Nanobody mutants against an HTH gntR-type domain-containing protein

Target, an HTH gntR-type domain-containing protein from unclassified Acidobacteriota: MAPQPSIEPSHLQRRIRGEFNEMPGLCLTFGQAQRLWGLDREACARTLNDLMAEGFLRRTPGGVYLRSDRRYRATVA

Starting nanobody (VHH), numbered sequentially like the target: EVQLVESGGGLVQPGGSLRLSCTASGMENRLNRMGWYRQAPGNQRELAATINHFGITNYADSVKGRFTISRDKNTVYLQMNSLKPEDTAVYYCHLLLLLSSNGLRDYWGQGTQVTVSS

The predicted pose of the binder on its target:
Amino acid sequence: MAPQPSIEPSHLQRRIRGEFNEMPGLCLTFGQAQRLWGLDREACARTLNDLMAEGFLRRTPGGVYLRSDRRYRATVA
Amino acid sequence: EVQLVESGGGLVQPGGSLRLSCTASGMENRLNRMGWYRQAPGNQRELAATINHFGITNYADSVKGRFTISRDKNTVYLQMNSLKPEDTAVYYCHLLLLLSSNGLRDYWGQGTQVTVSS
């Protein structure tokens, strides 16, 4: 049984934000995110929930995660 | 087109070391996870080690502490130390690649034999 990844949450969030920003239209189901990011279920859920709570991602009724709106990022200036 | 080129297998004595490499071409700048699965005769193919584009690694319990996976862009390396006869298997490079529109696709190398024997 492999140990959980040791990458720090803030570093992981920056990398994930970068992926969505560099790939307009990127959308992932929970399972796709889990496999790609190599996270166990709880860590993946926490990561996605945090990014949604911050307004960066949104989840469609079909269970797909994607970037909310680029105007959200513009307010950080 | 995606291609995987593997190298580095061979015959080694118990306690020895080998280094496998796998280079992926045709990935562009897509999200991915790479690594090795292994298959001994009569067994199912099983995960040995993986590394994604963040550098997050996962190891099978049976190799933890002895194998180290690392990557340099499109090439991944598996350093296998303290090899045991139980590590004898064909090692397959695996690429999990996110296609821009529709999901994940798996690609497999041809496999390289690792034999650990006195």

All structures and binding effects here were predicted rather than measured, and may be mistaken.

Mutant 1. Introducing L to N at position 104, in CDR3, was predicted to lower binding. The binder's L104 had rested against target Q32 and L36, and the mutant could not be placed reliably on the target. A polar amide probably replaced that greasy contact poorly. The starting design remained the template.

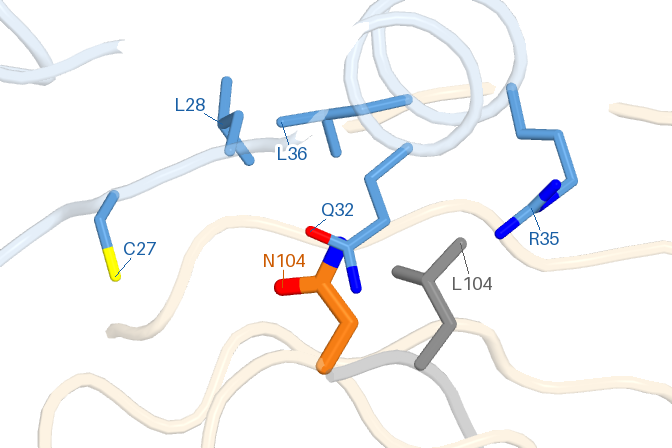
L to N at position 104 near target Q32 and L36, with the old side chain gray, the new one orange and target residues blue. Throughout, dashed lines are the polar contacts of just the one model drawn; some don't hold up in repeat predictions, and the text doesn't count them.

Mutant 2. The variant with I to L at position 56 (CDR2) and L to P at position 97 (CDR3) was thought to be less able to bind. Binder I56 had touched target P5 and I7, while L97 had no stable contact. No dependable complex emerged, and the two effects could not be separated. Neither change was kept.

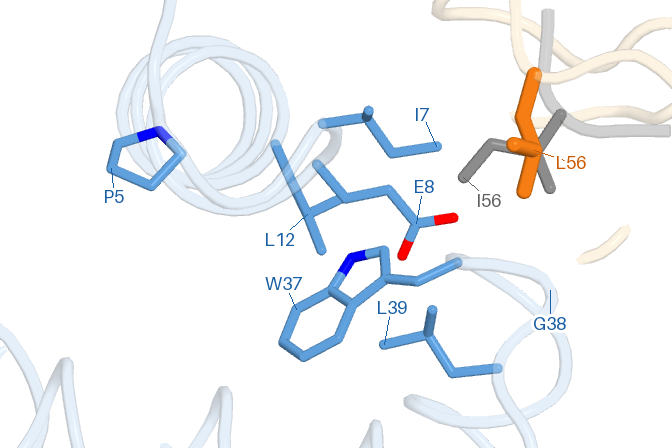
I to L at position 56, with target P5, I7, L12 and W37.

Mutant 3. Taken on its own, L to V at position 104 appeared to disfavor predicted binding. The binding mode was again uncertain. Valine is hydrophobic but shorter, suggesting that target Q32 and L36 called for leucine's reach as well as its chemistry. L104 stayed.

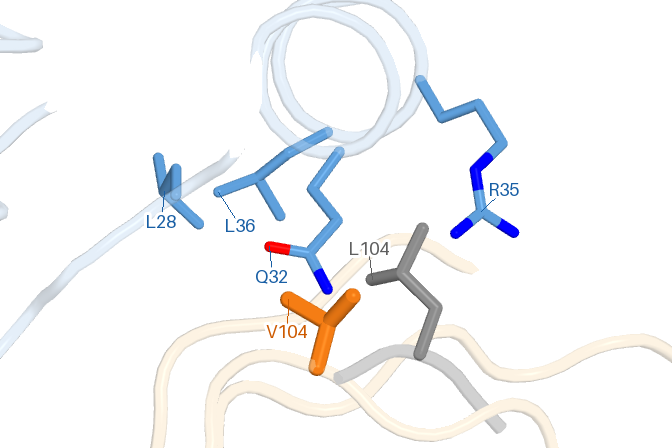
L to V at position 104, with target L28, Q32 and L36.

Mutant 4. With L to K at position 31, in CDR1, modelled binding was greatly improved. The leucine had lain against target E19 and L36. Lysine still lay along E19 and added salt bridges to E19 and E22, so a positive charge probably suited this acidic helix face. Binder H53, F54 and N58 also gained contacts, with target L36, R15 and G38 respectively. This became the template.

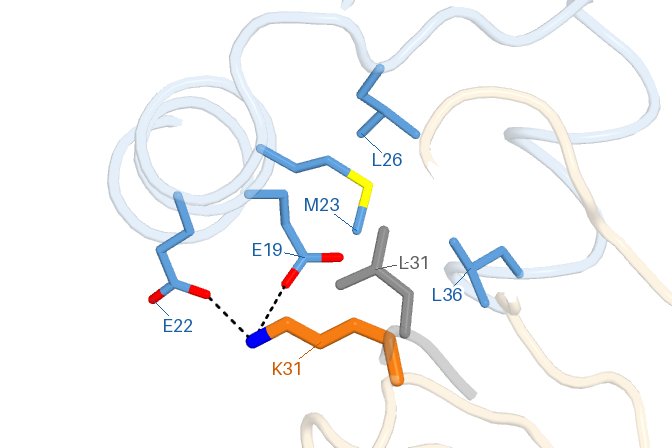
L to K at position 31, with target E19, E22 and L36.

Mutant 5. Introducing N to M at position 102 and G to S at position 103, both in CDR3, was predicted to raise binding. Position 102 touched target C27 before and after, position 103 had no lasting contact, and binder L104 lost target L28. These contacts did not explain the gain or assign it to either change. Both were carried forward.

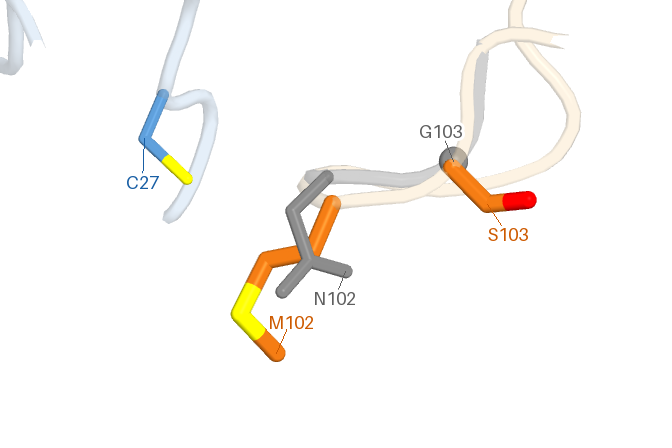
N to M at position 102 and G to S at position 103, with target C27.

Mutant 6. The variant with S to P at position 100, in CDR3, was thought to be better able to bind. Serine had only grazed target M23, and proline made no persistent contact. Elsewhere, binder K31 gained target M23 and L36 and binder R33 gained L36, while N52, H53 and L98 lost contacts. Proline may have acted indirectly by restraining the loop. It joined the template.

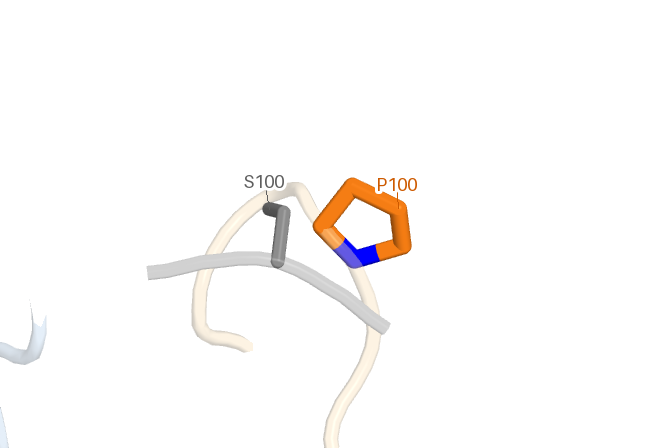
S to P at position 100, with no target residue near enough to draw.

Mutant 7. Taken together, K to P at position 31 and L to D at position 96 (CDR3) appeared to disfavor predicted binding strongly. P31 still touched target E19, M23 and L36 but could not form the salt bridges. D96 traded leucine's packing against target R35 for a salt bridge, and binder R33 lost its hydrogen bond to the R35 backbone. The new ion pair apparently failed to offset these losses, and the template was retained.

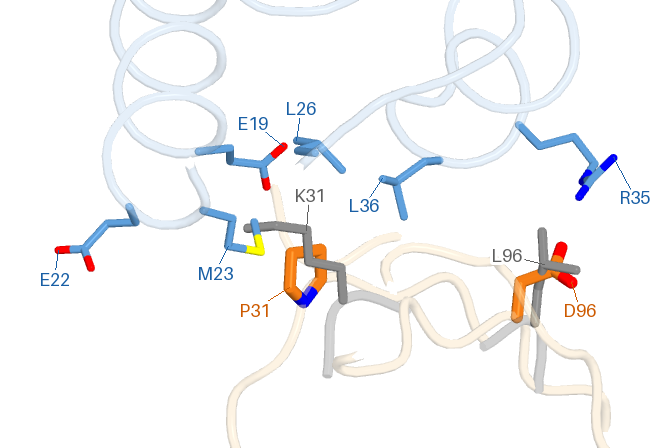
K to P at position 31 and L to D at position 96, with target E19, E22 and R35.

Mutant 8. With F to Y at position 54, in CDR2, modelled binding was severely compromised. The phenylalanine had nestled against target R15, E19 and W37, whereas the tyrosine mutant found no convincing placement. The site may have lacked room or a partner for the added hydroxyl. F54 stayed.

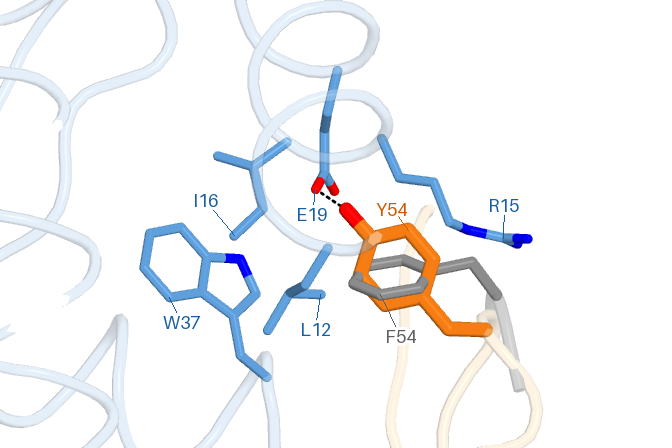
F to Y at position 54, with target R15, E19 and W37.

Mutant 9. Introducing L to V at position 98, in CDR3, was predicted to lower binding sharply. Leucine had brushed target M23, L26, L28 and L36. Valine settled against L36 alone, and binder K31 lost its salt bridge to target E19. The longer side chain may have helped seat the binder over this hydrophobic patch, despite its light contacts. L98 stayed.

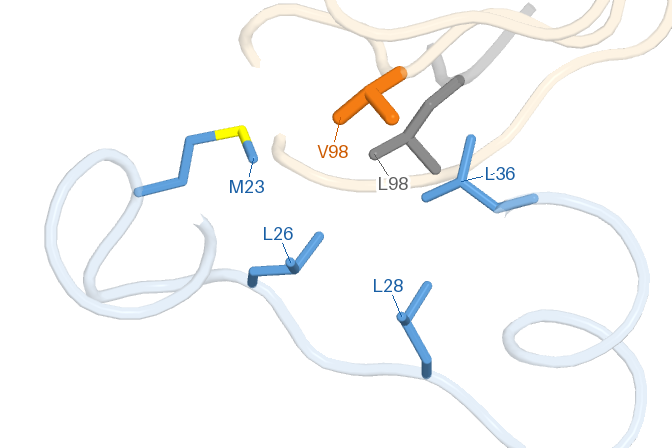
L to V at position 98, with target M23, L26, L28 and L36.

Mutant 10. The variant with L to F at position 96 was thought to be less able to bind. The ring kept leucine's contact with target R35 and added L36, but binder K31 lost its E19 salt bridge and binder R33 lost target L36 and G38. The extra bulk may have displaced more useful contacts. The change was dropped.

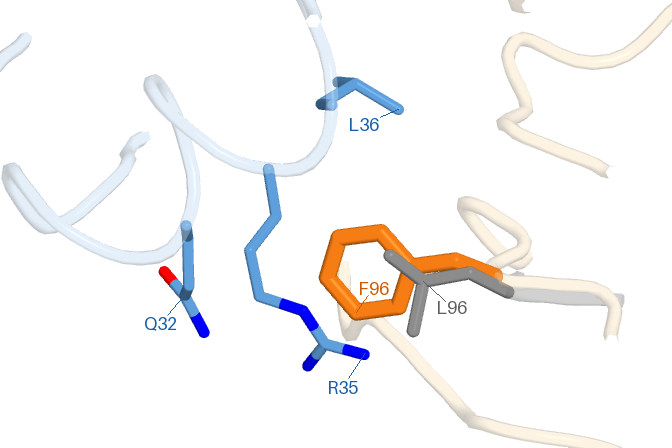
L to F at position 96, with target R35 and L36.

Mutant 11. Taken together, R to L at position 33 (CDR1) and D to W at position 106 (CDR3) appeared to disfavor predicted binding heavily. Binder R33 had hydrogen-bonded to the target's R35 backbone and touched L36 and G38, while binder D106 had formed a salt bridge with R35. Neither replacement could supply the same polar interaction, and no trustworthy complex was obtained. Both were discarded.

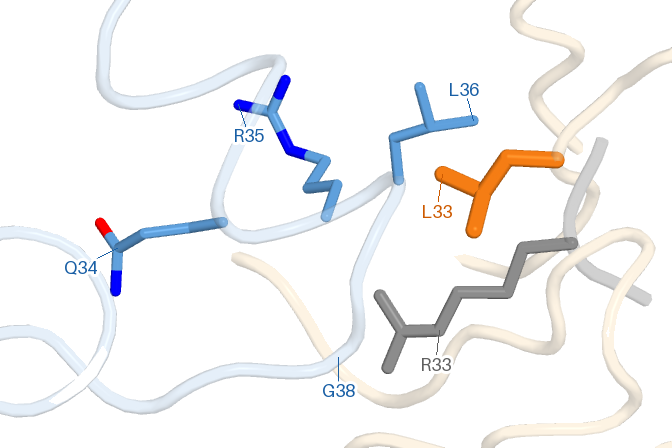
R to L at position 33, with target R35, L36 and G38.

Mutant 12. With S to G at position 103, modelled binding was badly compromised. Serine had only skimmed target Q32, and glycine made no consistent contact, yet binder K31 lost its E19 salt bridge and its contact with target M23. Glycine's flexibility may have unsettled CDR3. This reversion suggested that serine had contributed in mutant 5, and S103 stayed.

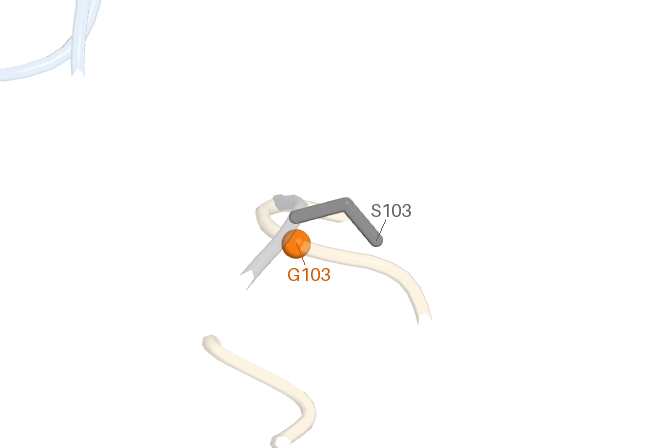
S to G at position 103, with the old binder laid onto the new pose and no target residue close enough to show.

Mutant 13. Introducing I to L at position 56 and M to N at position 102 was predicted to leave binding essentially intact. Position 56 went from faint contacts to resting against target I7 and L39. N102 gave up methionine's contacts with target M23 and L26, kept C27 and the backbone hydrogen bond to Q32, and added hydrogen bonds to the G25 and C27 backbone. Polar contacts may have replaced hydrophobic ones, or the two changes may have cancelled. The template was unchanged.

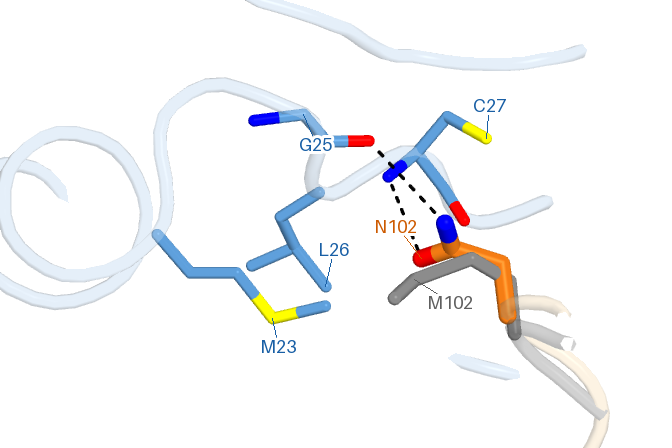
M to N at position 102, with target M23, G25, L26 and C27.

Mutant 14. The variant with Y to L at position 59, in CDR2, was thought to be about as able to bind as the template. Tyrosine had no regular contact and leucine scarcely reached target P3, consistent with a peripheral position. The change was not adopted.

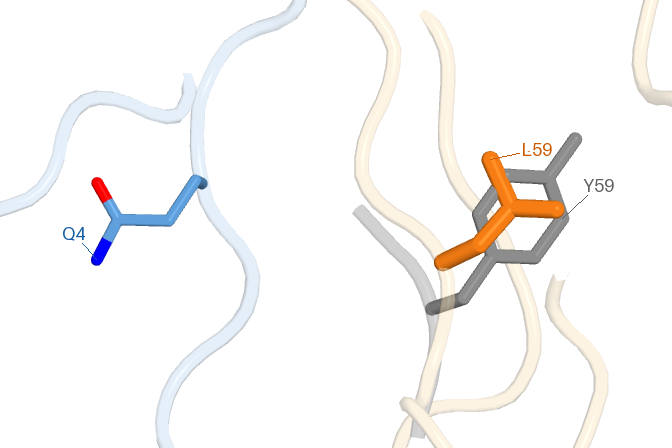
Y to L at position 59, with target Q4.

Mutant 15. Taken together, L to Y at position 96 and L to I at position 104 appeared to disfavor predicted binding. Y96 touched target L36 as well as R35, while I104 kept Q32 but exchanged L36 for L28. Binder K31 lost its E19 salt bridge, as it had with F96. Either change could have been responsible, and both leucines stayed.

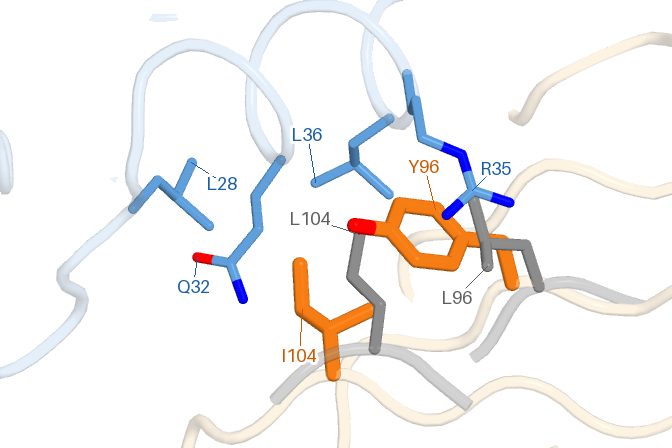
L to I at position 104 and L to Y at position 96, with target L28, Q32, R35 and L36.

Mutant 16. With S to N at position 103, modelled binding was essentially untouched. Both residues made only glancing contact with target Q32. Set beside the glycine result, this suggested that having a side chain mattered more than which of these two it was. S103 was retained.

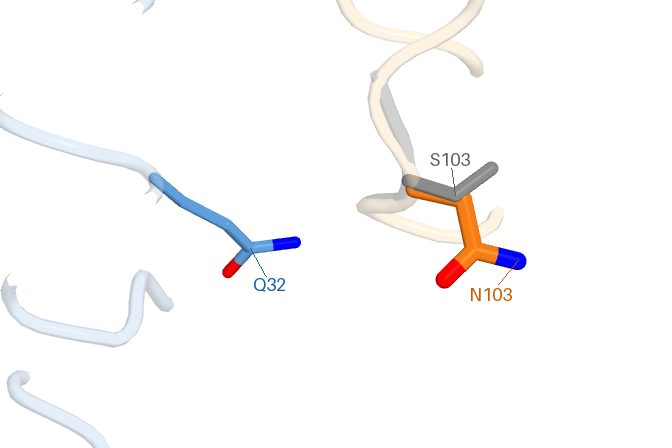
S to N at position 103, with target Q32.

Mutant 17. Introducing R to E at position 33 was predicted to lower binding greatly. Although opposite in charge to target R35, glutamate hardly reached it, and arginine's hydrogen bond to the R35 backbone and contacts with L36 and G38 disappeared. Length and hydrogen-bond donation probably mattered more here than charge matching. R33 stayed.

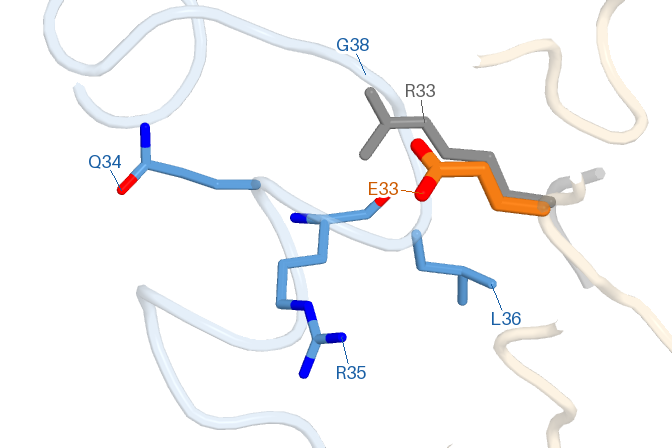
R to E at position 33, with target R35, L36 and G38.

Mutant 18. The variant with K to L at position 31 was thought to be less able to bind. Leucine touched target E19, L26 and L36, but the salt bridges to E19 and E22 were gone. As in mutant 4, charge seemed to offer something that packing alone did not. K31 stayed.

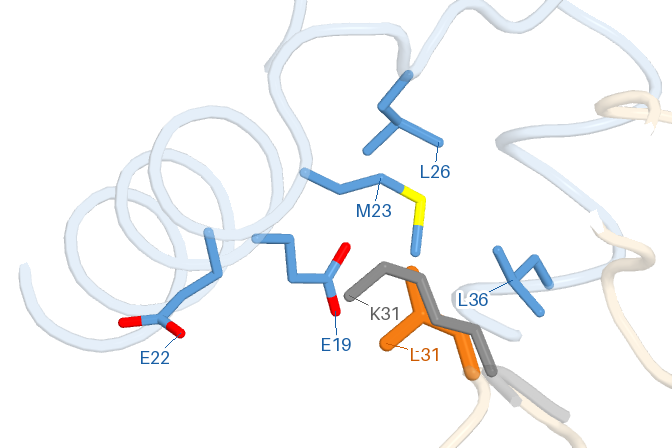
K to L at position 31, with target E19, E22, L26 and L36.

The best design was mutant 6, carrying K31, P100, M102 and S103. Its interface was modelled with confidence, and it was predicted to bind far better than the starting nanobody.

Final sequence: EVQLVESGGGLVQPGGSLRLSCTASGMENRKNRMGWYRQAPGNQRELAATINHFGITNYADSVKGRFTISRDKNTVYLQMNSLKPEDTAVYYCHLLLLLPSMSLRDYWGQGTQVTVSS

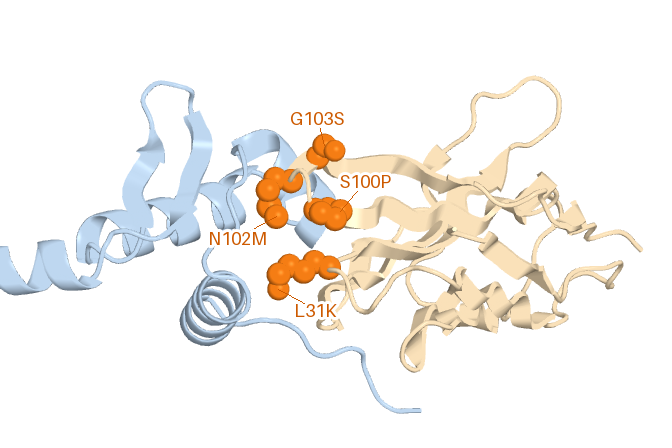
The final complex, with the target pale blue, the binder pale orange and side chains that differ from the start as orange spheres.

Overall, the predictions favored a binder with lysine at position 31 to pair with target E19 and E22, and phenylalanine at 54 against target R15, E19 and W37. Around target R35 and L36, they favored a long hydrogen-bond donor, arginine, at 33 and leucines at 96, 98 and 104. Binder D106 formed a salt bridge with R35, and binder N52, H53 and N58 hydrogen-bonded to target W37, E19 and G38 respectively, though none of these was tested alone. In CDR3, proline at 100 and serine or asparagine at 103 were favored, probably for loop shape, while position 102 seemed more tolerant.

The predictions argued against losing the charge at 31, glutamate at 33, tyrosine at 54, an aromatic ring at 96, valine at 98, glycine at 103, and valine or asparagine at 104.